Point mutations in a minibinder against a Priestia ABC transporter permease

The starting design was a helical minibinder of 74 residues, modeled against an ABC transporter permease from Priestia, of which the sequence shown may be a single domain. All structures and outcomes here were computed rather than measured, so every effect on binding is a prediction.

Target: MRKRRNEGQSTPWFNNQSEGVNLIANSSTSSAFRAVNITAQQPITVENLTKVSYPNEEFDIRNEYSPNVSTFIPQENGVYSITGSVFFVPANAAINHRLSVFIFVNNVERARVDSFFVGGIAGGVNHTASVNTILQLQASDQVEVFVLTRGVSGIIQFDDEGTHFEAARVPSPTT

Starting design: MDDKFNDHEVMDAFLDLSMEYFKKRGLEGSIDGSAPLTPEELEEYEKAMEILYEALKKGRSKKFVKKLKRLLGL

The two are predicted to dock like this:
């Protein structure tokens, strides 16, 4: 006799459609933030992997962003759309250099973009670089943006159009 | 095992050798912007970088990087 009279086990698997609808409804959680830097230039030393500062919170629906450490800490498991962007100004635009922008989760690189800049380009060249990704995250994960410049030192300019960090939870299960 | 550099490795070698170029010539101030290149220094830099990059794209190996450094006095 393999019939399970344990009402908890036999009932849940028979209600998969009902539980599926409940899971979709329960996983519909508003979560989004956007942070920028409109306060101060951030120095970036050549060859030095550096966490980007986004000290100015534009909005934060669930209070998941910590501006003083520029860290996004989701409250719920789920799938998140994430963007990190910097407006980089090289100390010398005349020399070849590469800028890398990273999304880190718990100190592990999860996404990057590399931008190579050919020297000798006249001043006023816009060096905006963005990394965009979709990641499955767990509650309490620490999500941060890092940069690395090679060939030249520089700064990240305070600029809300080019220097911003945001994420939004897409519809996804919490388990 | 493939010893050839992929495009990322070529670019990394190029940037490494570019940094050595500045060190060998005492031009590190251009990296942090404290001492910009003169027009003559910039012209020489651009020629050297073009030669270096084209050679790295062709050779694509650690062994070729060593040979290229010897030939170019880097």
């Amino acid at each position: 006799m393999r019939k399970r009279r344990n009402e908890g086990q036999s009932t849940p698997w028979f209600n998969n459609q009902s539980e599926g609808v409940n899971l979709i409804a329960n996983s519909s959680t508003s979560s989004a933030f956007r942070a920028v830097n409109i306060t101060a230039q951030q120095p970036i030393t050549v060859e030095n992997l550096t966490k980007v500062s986004y000290p100015n919170e534009e909005f934060d629906i669930r209070n998941e962003y910590s501006p003083n450490v520029s860290t996004f800490i989701p409250q719920e498991n789920g799938v998140y759309s994430i963007t990190g962007s910097v407006f980089f100004v090289p100390a010398n635009a005349a020399i070849n250099h590469r800028l890398s922008v990273f999304i880190f989760v718990n100190n592990v690189e999860r996404a990057r973009v590399d931008s190579f800049f050919v020297g000798g380009i006249a001043g006023g060249v816009n060096h905006t670089a963005s990394v965009n990704t979709i990641l499955q995250l767990q509650a309490s994960d620490q999500v941060e943006v890092f940069v690395l410049t090679r060939g030249v030192s520089g700064i990240i300019q305070f600029d809300d159009e080019g220097t911003h960090f945001e994420a939004a939870r897409v519809p996804s299960p919490t388990t | 095992m493939d010893d050839k550099f992929n495009d990322h490795e070529v670019m990394d070698a190029f940037l490494d050798l570019s940094m050595e170029y500045f060190k060998k010539r005492g031009l590190e101030g251009s990296i942090d912007g404290s001492a910009p290149l003169t027009p003559e220094e910039l012209e020489e830099y651009e020629k050297a970088m073009e030669i270096l990059y084209e050679a790295l794209k062709k050779g694509r190996s650690k062994k070729f990087v060593k040979k290229l450094k010897r030939l170019l006095g880097l």

The binder's first helix lay across the target's strand residues H97, R98, F116 and R150 and the neighboring loops. Along it, M11, F14 and L15 gathered around target F116, D12 and D16 paired with target arginines, and M19 and F22 rested on target G151 and I95, respectively. The second helix met the target through S30 and I31, and the third through Y45. Each variant was compared with the template, meaning the best design up to that point.

Variant 1. H8N replaced a first-helix histidine that only grazed target R98, R112 and D114. Predicted affinity was essentially unchanged, and the starting design remained the template. N8 made no persistent contact with the target, which suggested that the histidine had been contributing little.

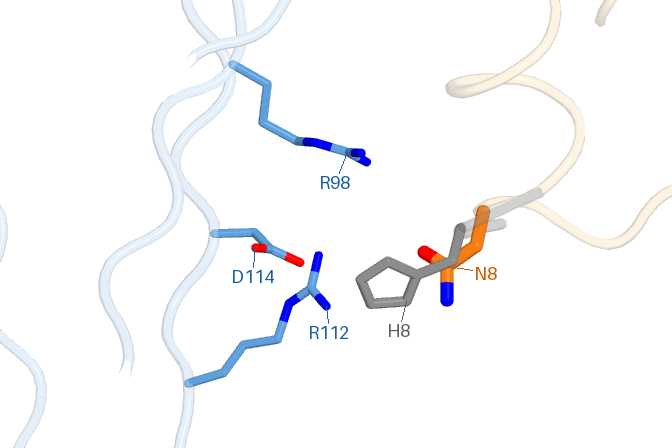
H8N beside target R98, R112 and D114, with the old side chain in gray, the new one in orange and target residues in blue. Dashes in these pictures mark polar contacts in a single prediction; a bond that most other predictions lack is treated as absent in the text.

Variant 2. D12Y removed a first-helix aspartate that formed salt bridges with target R98 and R150. The mutation was expected to reduce affinity and was dropped. The complex could not be modeled with confidence, plausibly because a bulky, neutral ring could not replace a carboxylate between two positive charges.

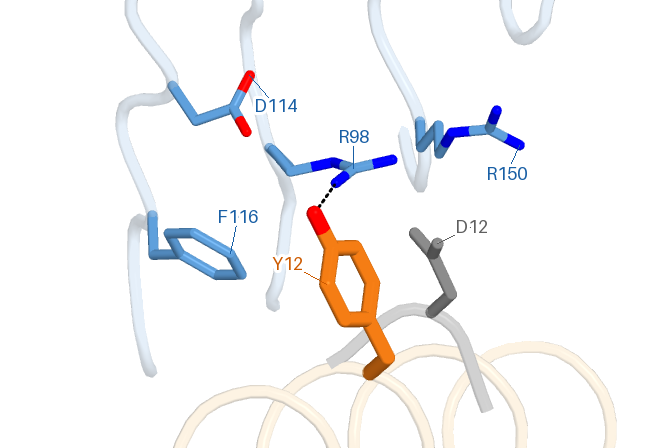
D12Y with target R98, D114, F116 and R150.

Variant 3. S30E altered a second-helix serine that had a backbone hydrogen bond to target N92. By the score, it was inferior to the template. No reliable binding geometry emerged. A backbone bond could in principle have survived the substitution, so that contact alone did not explain the result.

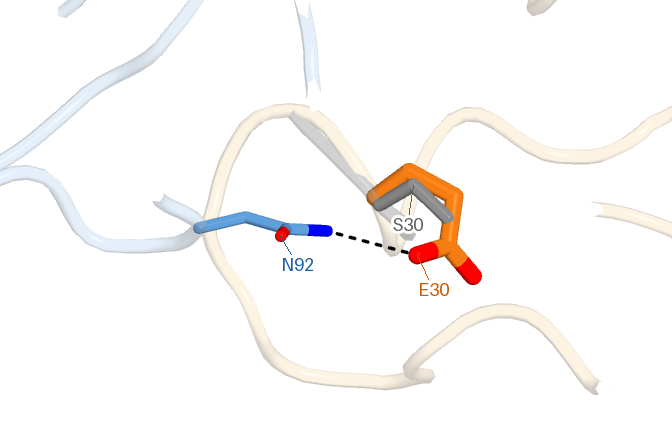
S30E near target N92.

Variant 4. G33S added a side chain to a loop glycine that lightly brushed target A91. Lower affinity was expected, and the glycine stayed. The variant's placement on the target was uncertain. The loop may have needed a backbone conformation that glycine adopts more easily than serine.

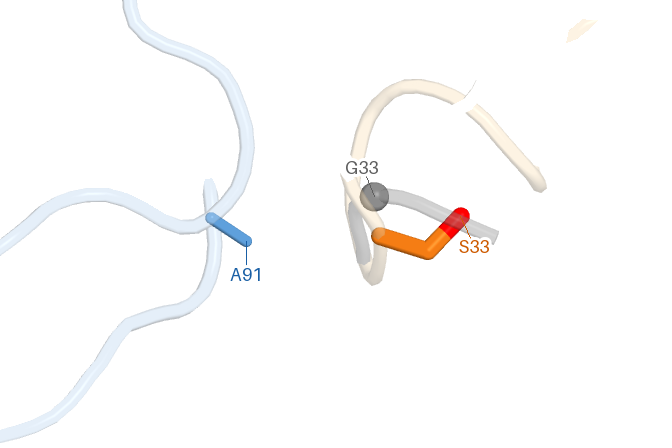
G33S near target A91.

Variant 5. D16R reversed the charge of a first-helix residue that formed a salt bridge with target R150. This variant was inferior by the score and was set aside. Modeling gave no dependable pose, probably because an attractive pair had become two arginines repelling each other.

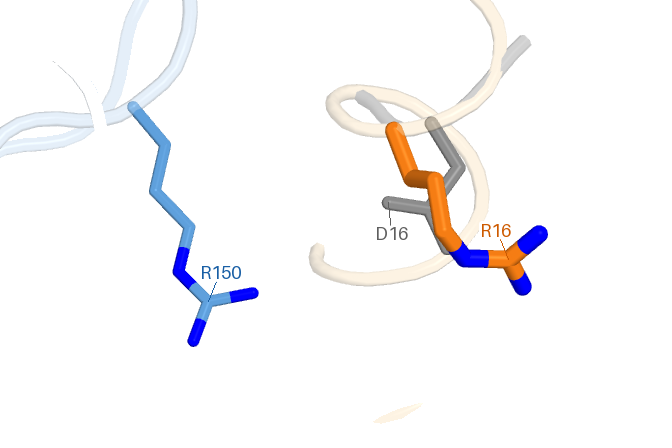
D16R with target R150.

Variant 6. F14L exchanged a first-helix phenylalanine, packed against target N96 and F116, for a smaller aliphatic residue. The mutation was expected to enhance affinity, and the variant became the template. L14 itself only skimmed N96, but binder L15 now packed against N96 and binder L42 against target A94. Removing the ring may have let neighboring residues settle closer to the target.

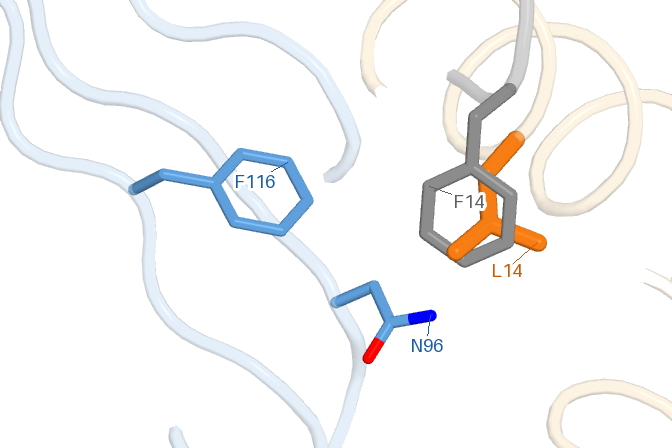
F14L with target N96 and F116.

Variant 7. F22Y added a hydroxyl to the first-helix ring that rested on target I95. The score placed it below the F14L template, which was kept. Y22 still packed against I95, so the contacts offered no clear explanation, although a polar group may have been unwelcome beside this hydrophobic side chain.

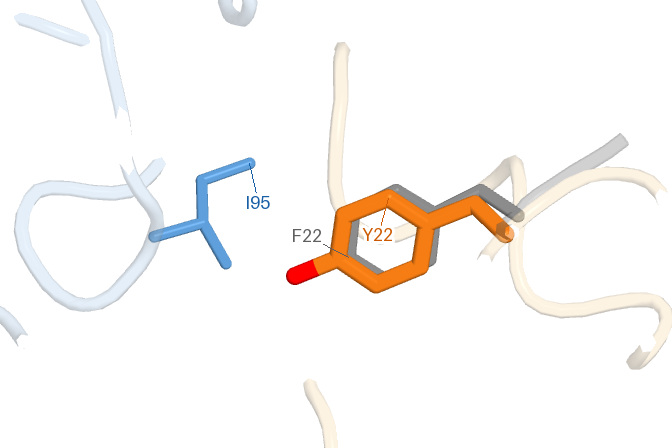
F22Y against target I95.

Variant 8. D12Q put a neutral amide in place of the aspartate that bridged target R98 and R150. It was expected to reduce affinity and was not carried forward. Q12 hydrogen-bonded to R98, but the salt bridges were gone, as was the packing of binder L42 on target A94. Polarity without negative charge was apparently insufficient here.

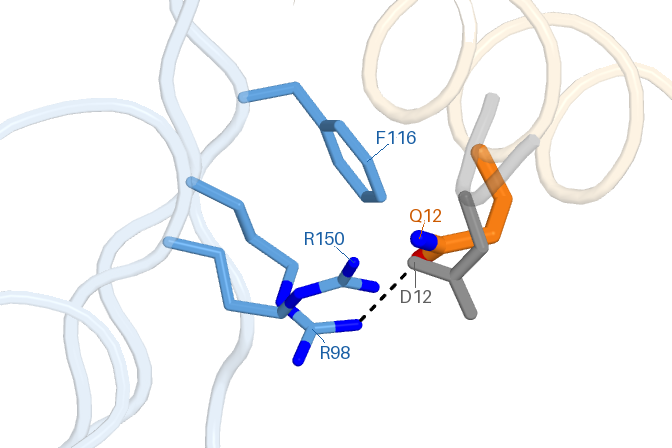
D12Q with target R98, F116 and R150.

Variant 9. Y45T shortened a third-helix tyrosine that packed against target I95 and hydrogen-bonded to the backbone of target N96. The variant was far inferior by the score and was discarded. No trustworthy complex was obtained. Threonine also carries a hydroxyl, but it probably lacked both the reach to meet N96 and the surface to cover I95.

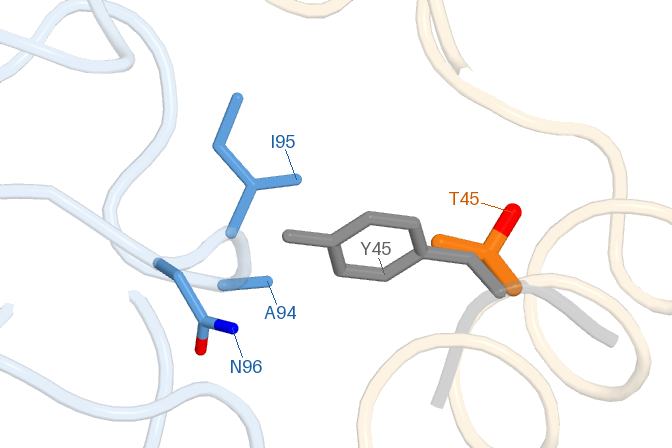
Y45T, laid onto the earlier design's pose, with target A94, I95 and N96.

Variant 10. D12Y was tried again, now in the F14L template, where D12 still paired with target R98 and R150. A large reduction in affinity was expected, and the aspartate was retained. Once more the binder could not be placed confidently. Together with D12Q, this pointed to a need for negative charge at position 12.

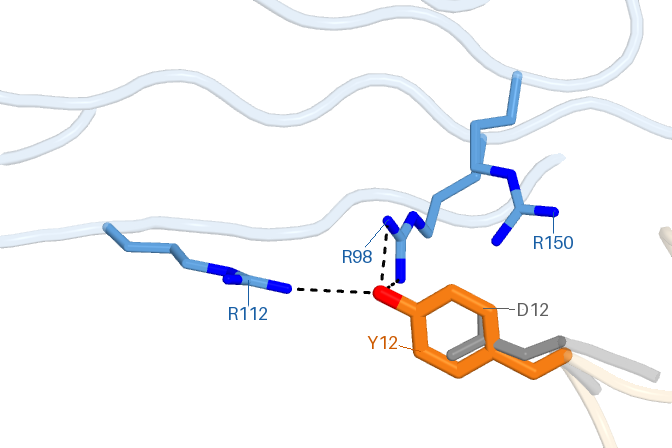
D12Y with target R98, R112 and R150.

Variant 11. H8Y replaced the histidine, which in this template hydrogen-bonded to target D114. Superior by the score, H8Y/F14L became the new template. Y8 hydrogen-bonded to target R98, R112 and D114 and packed against D114 and F116. Tyrosine seemed to suit this mixed patch because its hydroxyl can both donate and accept hydrogen bonds while its ring supplies packing, a reach and surface that asparagine had lacked.

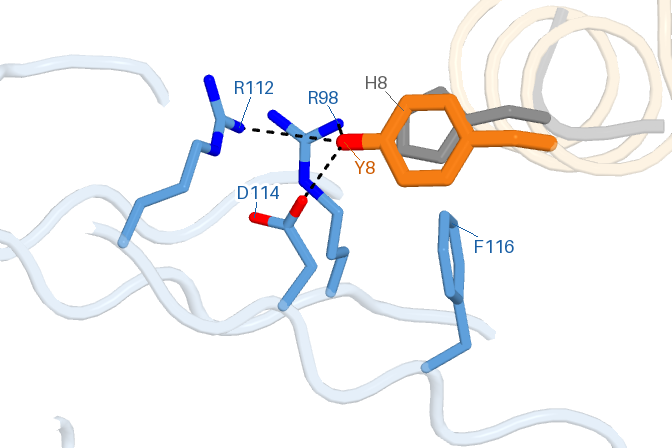
H8Y among target R98, R112, D114 and F116.

Variant 12. L14V placed a shorter, beta-branched residue where leucine made only glancing contact with target N96. Affinity was expected to fall, so leucine stayed. V14 packed against target N96 and F116, and binder L15 reached target R150, but binder Y8 lost its hydrogen bonds to R98, R112 and D114. As with phenylalanine, closer packing from position 14 may have come at the expense of neighboring residues.

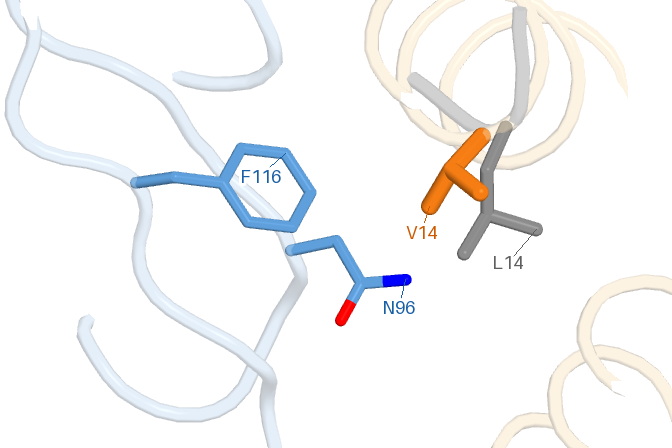
L14V with target N96 and F116.

Variant 13. Y8R substituted arginine for the tyrosine that engaged target R98, R112, D114 and F116. The result was inferior by the score, and the template stood. Binder L15 gained packing on target R150, but R8 sat close to the positive charges of R98 and R112. Their repulsion probably outweighed any attraction to D114.

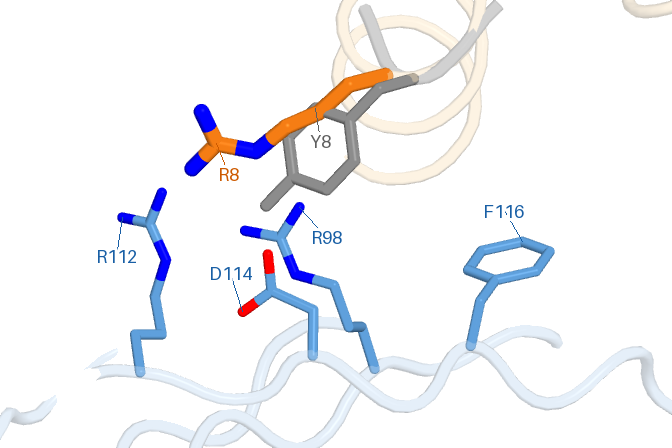
Y8R among target R98, R112, D114 and F116.

Variant 14. S18N enlarged a first-helix serine that lay at the margin of contact with target N96. The mutation was expected to reduce affinity and was not kept. N18 only brushed target N96 and G151. Binder L15 gained target R150 but lost N96, while binder Y8 and L42 lost their packing on target F116 and A94, respectively. The larger side chain may have nudged the binder out of its earlier fit.

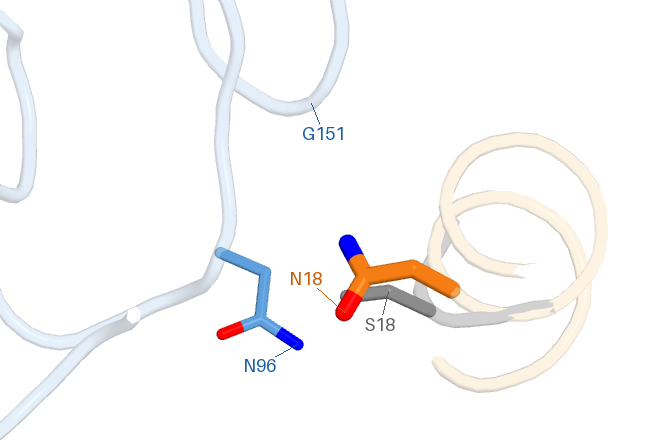
S18N near target N96 and G151.

Variant 15. I31P changed a second-helix isoleucine that packed against target V46 and V152 and shared a backbone-to-backbone hydrogen bond with target S153. It fell far below the template by the score and was dropped. The predicted binding mode was unreliable. Proline has no amide hydrogen and constrains the chain, so it could have disrupted both the backbone pairing and the hydrophobic packing.

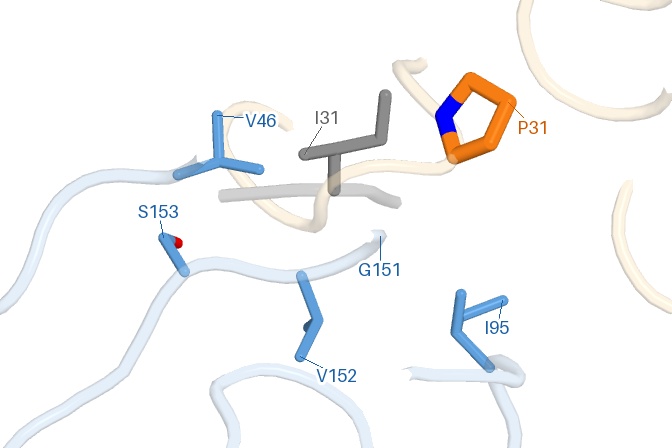
I31P with target V46, I95, G151, V152 and S153.

Variant 16. L15I swapped isomers at a first-helix position that packed against target N96, H97, R98 and F116. This mutation was expected to enhance affinity greatly, and it was adopted. I15 kept those partners and added target V118 and R150. Binder D12 now packed against target F116 and binder Y53 against target G119, while binder M19 and L42 lost target V46 and A94, respectively. Contact with R150 had also appeared in inferior variants, so the gain more likely reflected a better overall fit around F116 and V118.

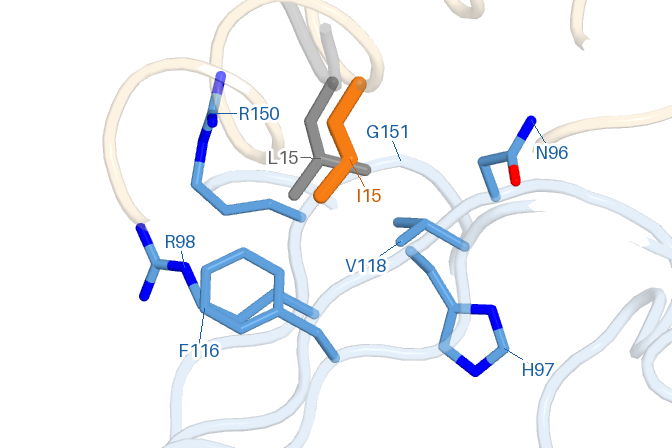
L15I with target N96, H97, R98, F116, V118, R150 and G151.

The best design overall was H8Y/F14L/L15I. It was far superior to the starting design by the score, and its interface was predicted with confidence.

Final design: MDDKFNDYEVMDALIDLSMEYFKKRGLEGSIDGSAPLTPEELEEYEKAMEILYEALKKGRSKKFVKKLKRLLGL

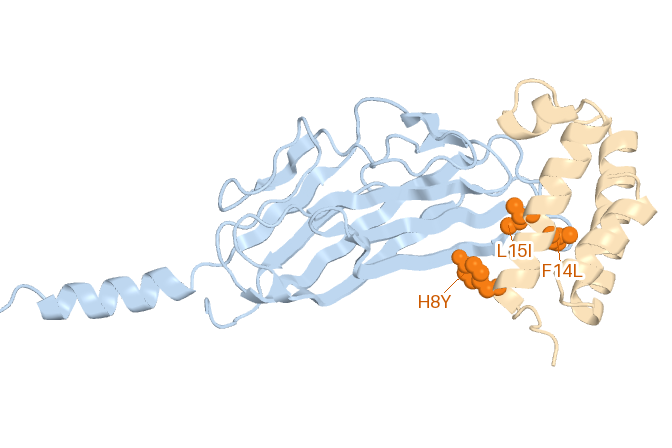
The whole final complex, with the target in pale blue, the binder in pale orange and side chains that differ from the start as orange spheres.

For this target, the predictions favored a hydrophobic center flanked by charge pairs and hydrogen bonds. Binder I15 and M11 covered target F116 and V118, with isoleucine strongly preferred to leucine at position 15. Aspartates at binder positions 12 and 16 complemented the target's R98 and R150, and tyrosine at position 8 suited the patch of R98, R112, D114 and F116. Around the target's loops, the models favored binder F22 and Y45 against I95, with Y45 also bonding to N96, and binder I31 against V46 and V152, its backbone paired with S153. Leucine was preferred at binder position 14 despite its slight contact, as were the small residues S18, S30 and G33. The predictions argued against positive charge facing the target's arginines, loss of the acid at position 12, a hydroxyl on the ring at 22, a short side chain at 45 and proline at 31.